# A nanobody on the strands of a bacterial ABM domain

The surface covered by this nanobody (VHH) belongs to a bacterial ABM domain-containing protein. It is formed by strands and by loop residues near both ends of the chain, and it mixes nonpolar side chains with acidic ones.

Target sequence: MEVFCVTVEYEGVRPSDNYTSFTLWATLEGARRALKQERKDILKKPGWSEDTIEADEDDRFSATIDEYYSESYNVTISKEPVHE

Starting nanobody: QVQLQESGGGLVQPGGSLRLSCSASGSTSGILVMGWYRQALGKQRELVANIFSSGLINYIDSVKGRFTISRDNAKNMVYLQMNSLKPEDTAVYFCNAITVELGGNPKFYEYWGQGTQVTVSS

Predicted starting complex, target first:
């Protein structure tokens, strides 16, 4: 049996602003909905727009701002095995 | 129901080392992932490292190469070896566990320890 992990990684202008978070989902459909929600929330932030997107897939979303300093988000879905 | 108990926090000089321990008790057979979070004054709690029952390990970038997470499956223990400590590592460190309840529709439950203070100061 397997579950699904949605990982959000943020790289900011200062390394101290970097973070990683994750959520767990029973189904791939739930994980994809969560990724879509992360996409929506990221694109609402000041400076982020569809023009900043580098990857926009069912299981991966990434966006980068690359003017004076580089900032990026990366959201991915991975599978995790669960023993019974 | 899982109970988590942290130990090993304290005061240390920059460049020093500490080893945090977390013991899990109760209904531990369903633990999918255990890990460490930290919360510095005025900041949000952040992931530091985790280890899945599969053996998969994750670290945040700022601790990679300095911190090592490990587990003792027989004892339901998770450890965080923290080397080359910096003042920026000062925070309350929390043990975290997520269990999965299998069935028709898997359910996830999250548990937290009470936290242990790590202070890196000269």
């Amino acid at each position: 049996m397997e579950v699904f992990c949605v990982t959000v990684e943020y790289e900011g202008v200062r390394p101290s602003d970097n973070y990683t978070s994750f959520t767990l989902w029973a189904t791939l459909e739930g994980a994809r909905r969560a990724l879509k929600q992360e996409r929506k929330d990221i694109l609402k932030k000041p400076g982020w727009s569809e023009d900043t997107i580098e990857a926009d897939e069912d299981d991966r979303f990434s966006a980068t701002i690359d003017e004076y300093y580089s900032e990026s988000y990366n959201v991915t879905i991975s599978k995790e095995p669960v023993h019974e | 129901q899982v109970q988590l108990q942290e130990s090993g926090g304290g005061l240390v000089q920059p460049g020093g080392s500490l080893r945090l321990s977390c013991s899990a008790s109760g209904s531990t057979s369903g633990i999918l992932v255990m890990g460490w979070y930290r919360q510095a004054l005025g900041k949000q709690r952040e992931l530091v490292a985790n280890i899945f029952s599969s053996g998969l390990i994750n670290y945040i970038d700022s601790v990679k190469g300095r911190f090592t997470i490990s587990r003792d499956n027989a004892k339901n223990m998770v450890y965080l070896q923290m080397n080359s400590l910096k003042p920026e590592d000062t925070a309350v460190y929390f043990c975290n566990a997520i269990t999965v309840e299998l069935g028709g529709n898997p359910k996830f439950y999250e548990y937290w320890g009470q936290g242990t203070q790590v202070t890196v100061s000269s």

Residues are numbered sequentially along each chain, not by an antibody scheme. At the start, the binder's CDR1 rests on target F22 and L24, while CDR2 meets target E80 and P81. CDR3 spreads over target M1, V3, F22, L24, W25, A26, V82 and E84.

All structures and binding effects described here come from calculation rather than experiment. Each step edits the reference, meaning the best binder so far, and is compared with it.

## 1. S29L/V100P

Binder S29 in CDR1 has no steady partner, and V100 in CDR3 only grazes target V82. With S29L/V100P, predicted affinity falls sharply, and the binder can no longer be placed reliably. Such sparse contacts do not explain the loss. Proline may distort CDR3, but the two edits are not separated.

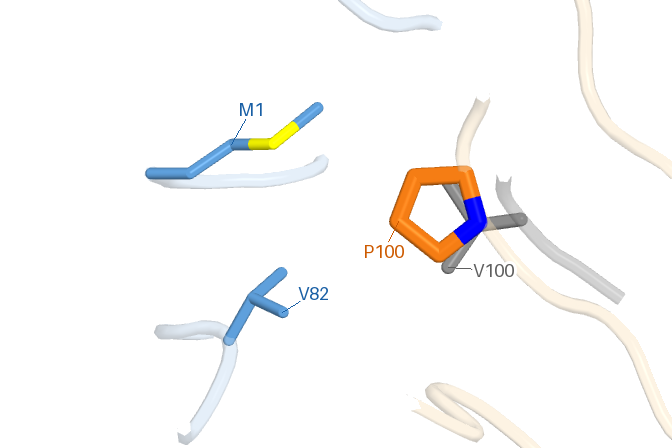
V100P beside target M1 and V82, with the old side chain in gray, the new one in orange and target residues in blue. Here and below, any dashes link polar atoms that lie close in one sampled model; only those that persist from model to model count as bonds in the text.

## 2. L56R

L56R replaces a CDR2 leucine that just brushes target E80. The variant is a better predicted binder and becomes the reference. The arginine lies against target E80, forms a salt bridge with it and hydrogen-bonds to target S78. A long, positive side chain probably suits this acidic, polar spot better than a hydrocarbon does.

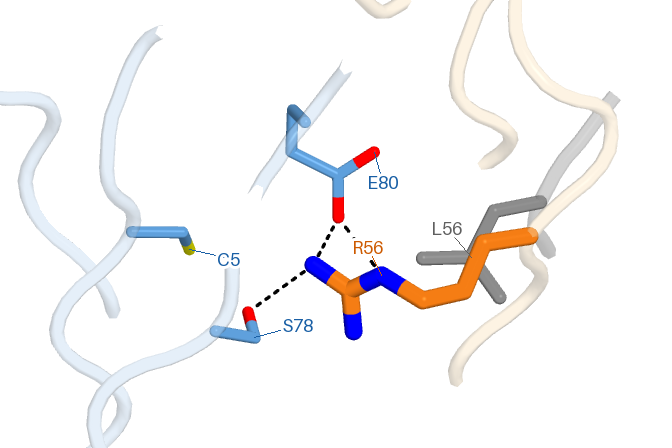
L56R with target C5, S78 and E80.

## 3. F108L

Binder F108 in CDR3 nestles against target V3, L24, W25 and A26. The predicted effect of F108L is strongly negative, and no dependable binding geometry emerges. Leucine is also hydrophobic, so the patch seems to need the size and flat shape of the phenyl ring.

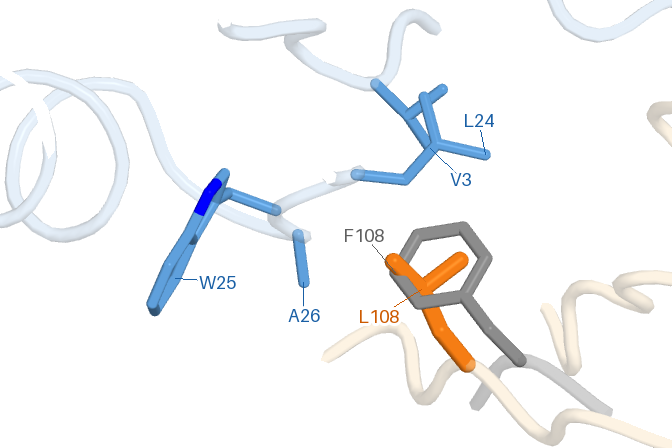
F108L among target V3, L24, W25 and A26.

## 4. N50W/S53I

In CDR2, N50 lightly touches target F22, and S53 skims target P81. Predicted affinity rises with N50W/S53I, and both edits are carried forward.

The tryptophan covers target T20 and F22, while the isoleucine meets target V82, H83 and E84. Binder N73 gains a hydrogen bond to target E84 as binder S54 loses its bond to target E80. The larger side chains probably bury more surface, though neither can be credited alone.

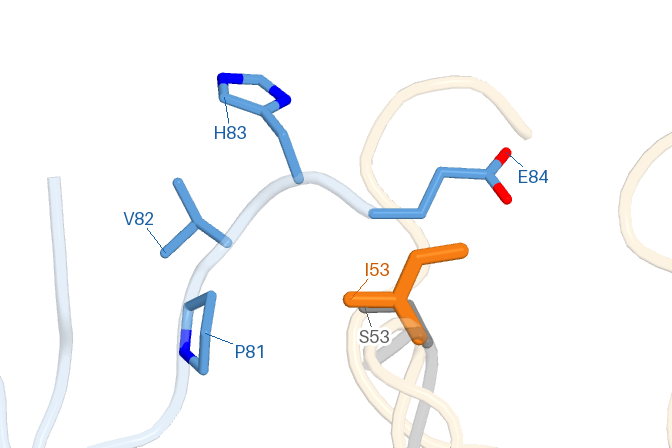
S53I beside target P81, V82, H83 and E84.

## 5. F52I/L102M

Binder F52 in CDR2 lies on target C5 and E80, and L102 in CDR3 on target M1 and V82. F52I/L102M gives a much poorer predicted binder whose placement is uncertain. A branched isoleucine may fit badly where a ring lay, although the methionine could also contribute.

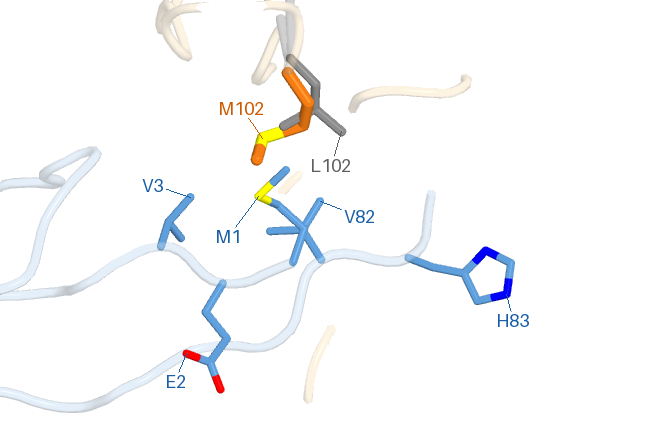
L102M near target M1, V3 and V82.

## 6. I57K/P106I

Binder I57 in CDR2 makes no lasting contact, while P106 in CDR3 touches target M1 and A26. The predicted effect of I57K/P106I is positive, making this the new reference.

The lysine also lacks a steady partner, and the isoleucine meets the same residues as the proline, so the contacts leave the gain unexplained. Extra positive charge near an acidic target could help, as could a freer CDR3 backbone.

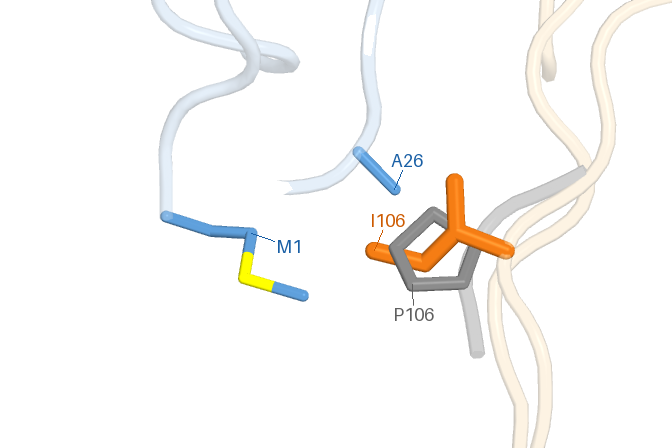
P106I with target M1 and A26.

## 7. L32V/I106P

L32V/I106P shortens a CDR1 leucine resting on target V3, L24 and V82, and restores proline where isoleucine touches target M1 and A26. Predicted affinity falls steeply.

The valine misses target V82, the proline misses target M1, and the binder shifts. Its L47 and I53 lose target T20 and E84, respectively, while new hydrogen bonds form to target N18 and E80. Reduced nonpolar packing plausibly outweighs those bonds, but each edit's share is unknown.

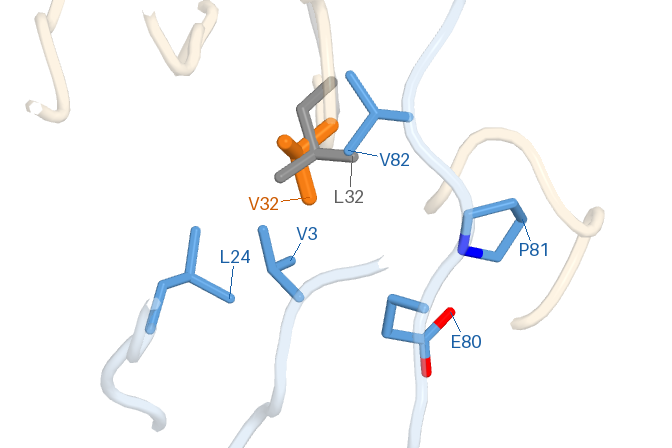
L32V near target V3, L24 and V82.

## 8. L32F/F108Y

Binder L32 and F108 share target V3 and L24. The leucine also reaches target V82, and the phenylalanine target W25 and A26. L32F/F108Y is a far poorer predicted binder.

Binder F32 keeps the leucine's partners and adds target E80, whereas Y108 retains only target L24. This points toward the tyrosine, without excluding crowding by the new CDR1 ring.

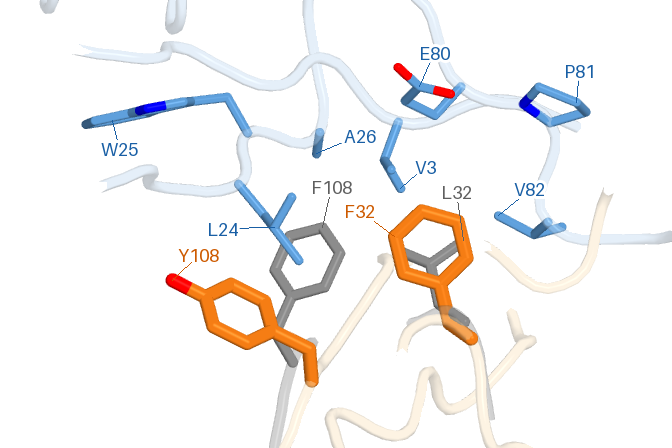
L32F/F108Y with target V3, L24, W25, A26, E80 and V82.

## 9. R56K/F108T

R56K/F108T changes both the arginine paired with target E80 and the ring on target V3, L24, W25 and A26. The predicted effect is large and negative. Lysine preserves the salt bridge, but threonine makes no stable contact, and binder V100 loses target V82. The vacated hydrophobic patch is the likelier cause.

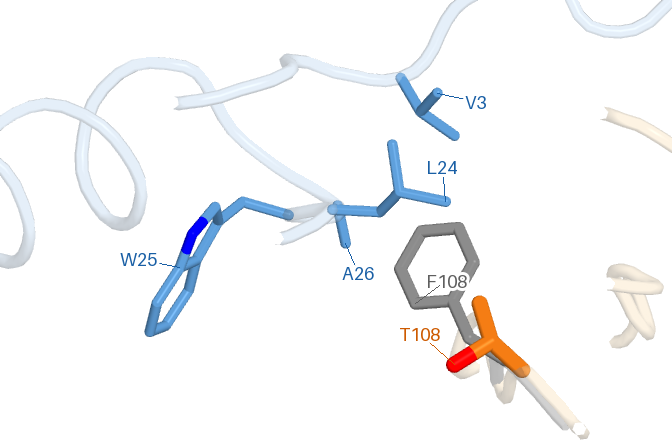
F108T beside target V3, L24, W25 and A26.

## 10. I53R

Binder I53 sits against target H83 and E84. With I53R, predicted affinity falls. The arginine only grazes target H83 and forms no salt bridge with E84. Binder N73 also loses its hold on target E84, although S54 regains its hydrogen bond to target E80. Compact packing appears more useful here than a complementary charge.

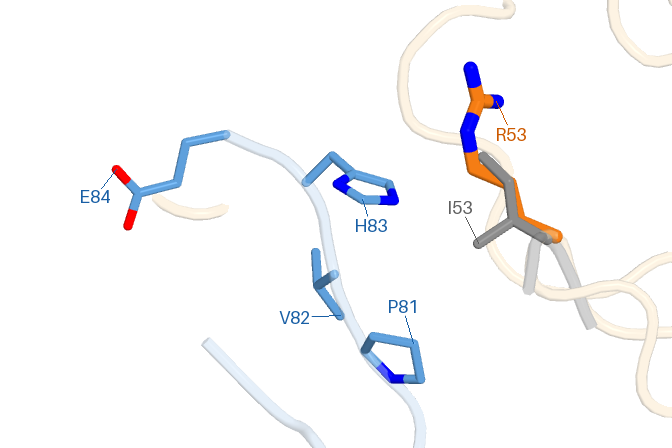
I53R near target P81, V82, H83 and E84.

## 11. L102P/F108H

In CDR3, L102 touches target M1, and F108 covers target V3, L24, W25 and A26. L102P/F108H is a much poorer predicted binder, with no trustworthy docked arrangement. Histidine brings a smaller, more polar ring to a nonpolar patch, and proline restricts the loop. Either could be responsible.

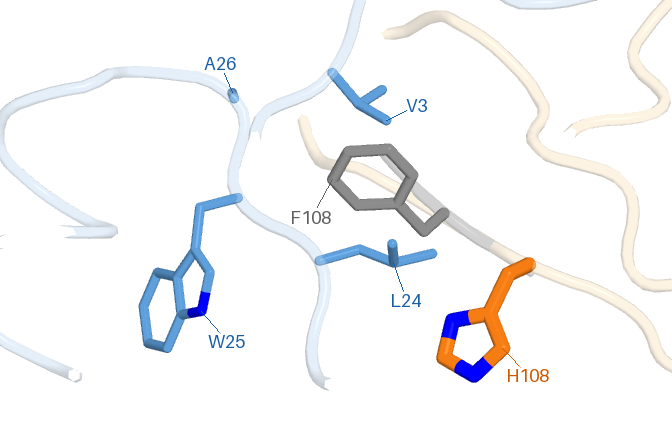
F108H with target V3, L24, W25 and A26.

## 12. F52L

F52L replaces the CDR2 ring that lies on target C5 and E80. Predicted affinity falls a long way. Leucine keeps target E80 but not C5, and the neighbouring binder residues I53 and S54 lose packing on target P81, H83 and E84. Contacts gained elsewhere do not compensate, suggesting that the ring helps seat this part of CDR2.

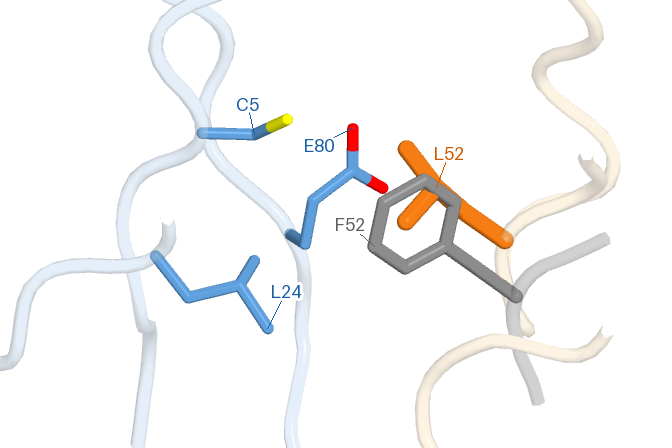
F52L beside target C5, L24 and E80.

## 13. F52Y

F52Y adds a hydroxyl to the same ring, next to target C5 and E80. The predicted effect is strongly negative. Like leucine, tyrosine holds target E80 and loses C5. Aromatic character alone seems insufficient, perhaps because the hydroxyl lacks room or a hydrogen-bonding partner.

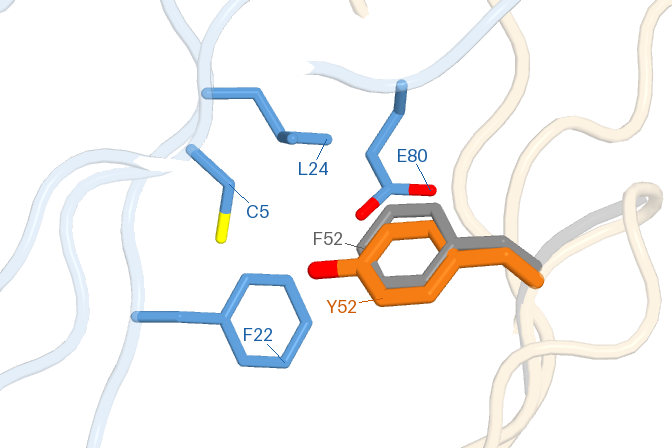
F52Y among target C5, F22, L24 and E80.

## 14. R56K/L102I

Binder R56 forms a salt bridge with target E80, and L102 rests on target M1. R56K/L102I leaves predicted affinity about level, and the reference stands. Lysine maintains the bridge, while isoleucine touches target M1 and V82. Either positive residue apparently serves, which strengthens the case against F108T in step 9.

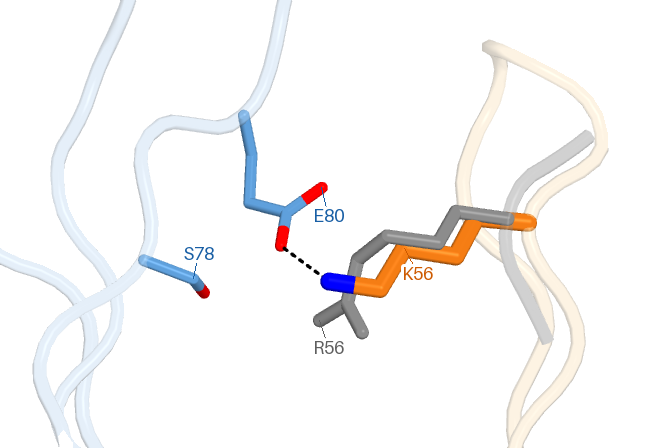
R56K with target S78 and E80.

## 15. I98H/I106V

In CDR3, I98 lies across target F22 and L24, and I106 meets target M1 and A26. The predicted effect of I98H/I106V is roughly neutral, and neither edit is kept. Histidine retains both partners, while valine keeps only target A26. Both positions appear tolerant, unless opposing effects cancel.

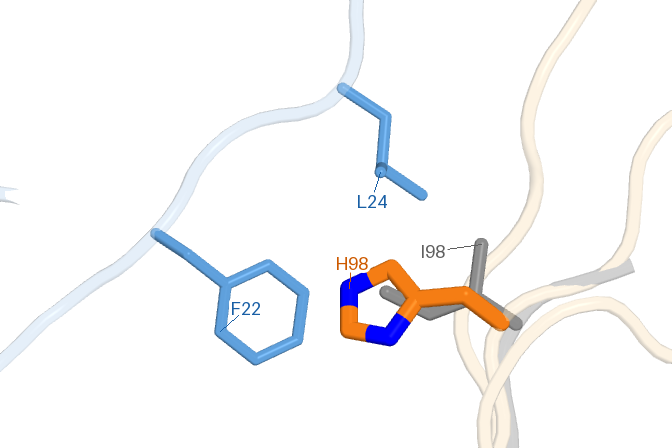
I98H beside target F22 and L24.

## 16. I98Y

I98Y puts a large ring in place of the isoleucine on target F22 and L24. The variant is a comparable predicted binder and is not adopted. Tyrosine touches the same pair, and binder I53 picks up target V82. This site probably has room for varied shapes without rewarding extra bulk.

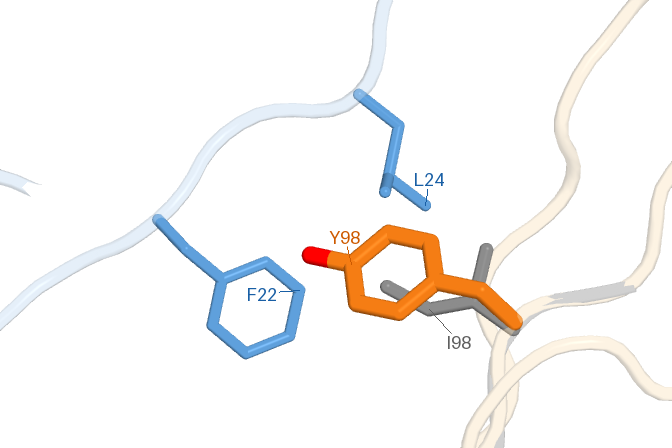
I98Y with target F22 and L24.

## 17. F108Y

F108Y, now made alone, alters the ring on target V3, L24, W25 and A26. Predicted affinity falls sharply. Tyrosine keeps only target L24, and binder L47 loses target T20. The hydroxyl probably stops the ring from settling into the patch. This edit could account for a large loss in step 8, leaving the effect of L32F unresolved.

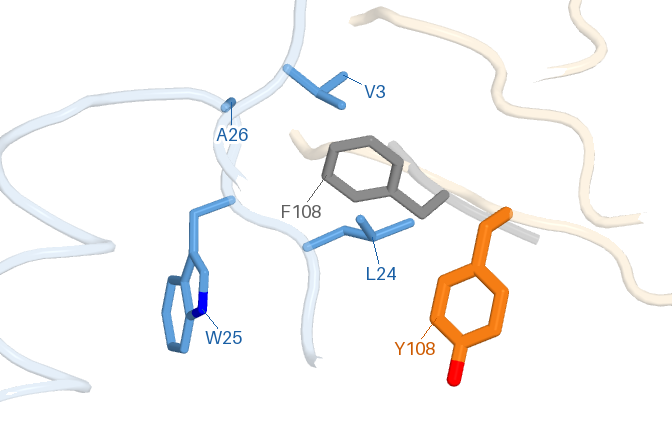
F108Y among target V3, L24, W25 and A26.

## 18. F52S

F52S exchanges the ring against target C5 and E80 for a small polar group. The result is a far poorer predicted binder that cannot be positioned with confidence. Serine presumably supplies too little nonpolar surface to fill the site.

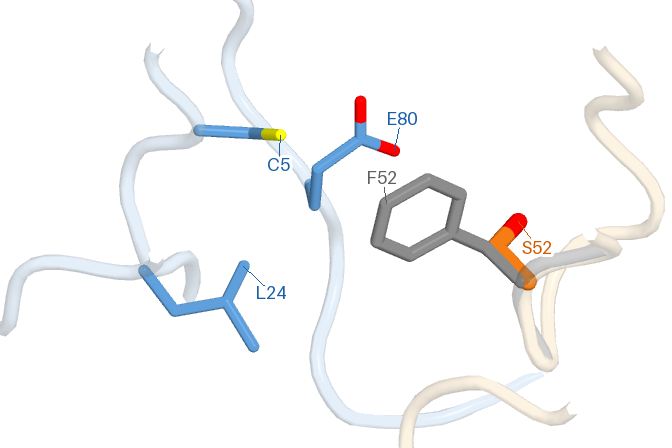
F52S, laid onto the reference's pose, with target C5, L24 and E80.

## 19. F52L/I98L

Binder F52 contacts target C5 and E80, and I98 contacts target F22 and L24. The predicted effect of F52L/I98L is heavily negative, and the bound arrangement is unresolved. F52L alone causes a large predicted loss in step 12, so it is the likely cause, and little can be inferred about I98L.

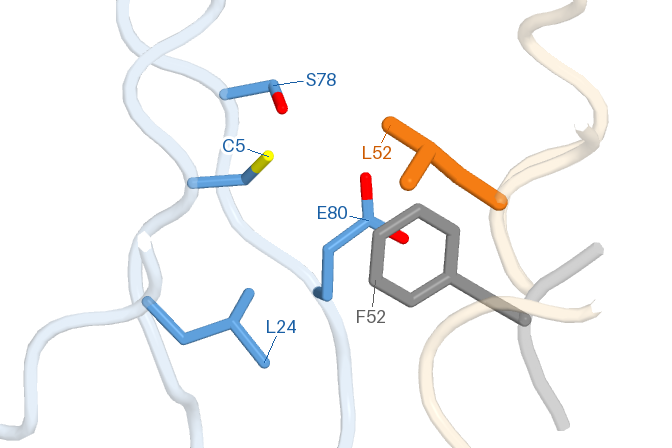
F52L near target C5, L24, S78 and E80.

## The final design and what the target favors

The best design is the reference from step 6, carrying N50W/S53I/L56R/I57K/P106I. It is a far better predicted binder than the starting nanobody, and its interface is modelled with confidence.

Final sequence: QVQLQESGGGLVQPGGSLRLSCSASGSTSGILVMGWYRQALGKQRELVAWIFISGRKNYIDSVKGRFTISRDNAKNMVYLQMNSLKPEDTAVYFCNAITVELGGNIKFYEYWGQGTQVTVSS

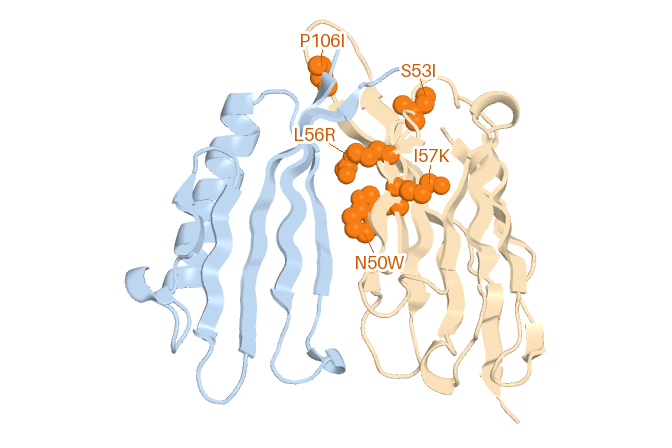
The whole final complex, with the target in pale blue, the binder in pale orange and side chains that differ from the start as orange spheres.

Above all, the predictions favor two binder phenylalanines: F108 on target V3, L24, W25 and A26, and F52 on target C5 and E80. Even leucine or tyrosine at either position greatly lowers predicted affinity.

Around these anchors, they favor a positive side chain at binder position 56, facing target E80, and the nonpolar bulk of W50 and I53, which cover target T20 and F22 and the target's C-terminal end. Binder K57 and I106 are favored as a pair, and L32 is prudently kept. Position 98 accepts varied side chains that still cover target F22 and L24, while positions 102 and 106 seem to tolerate similar aliphatic residues.

The predictions argue against smaller or more polar replacements for either phenylalanine, and against arginine at binder position 53 despite the nearby acid. New prolines in CDR3 also warrant caution, although they appear only alongside other edits.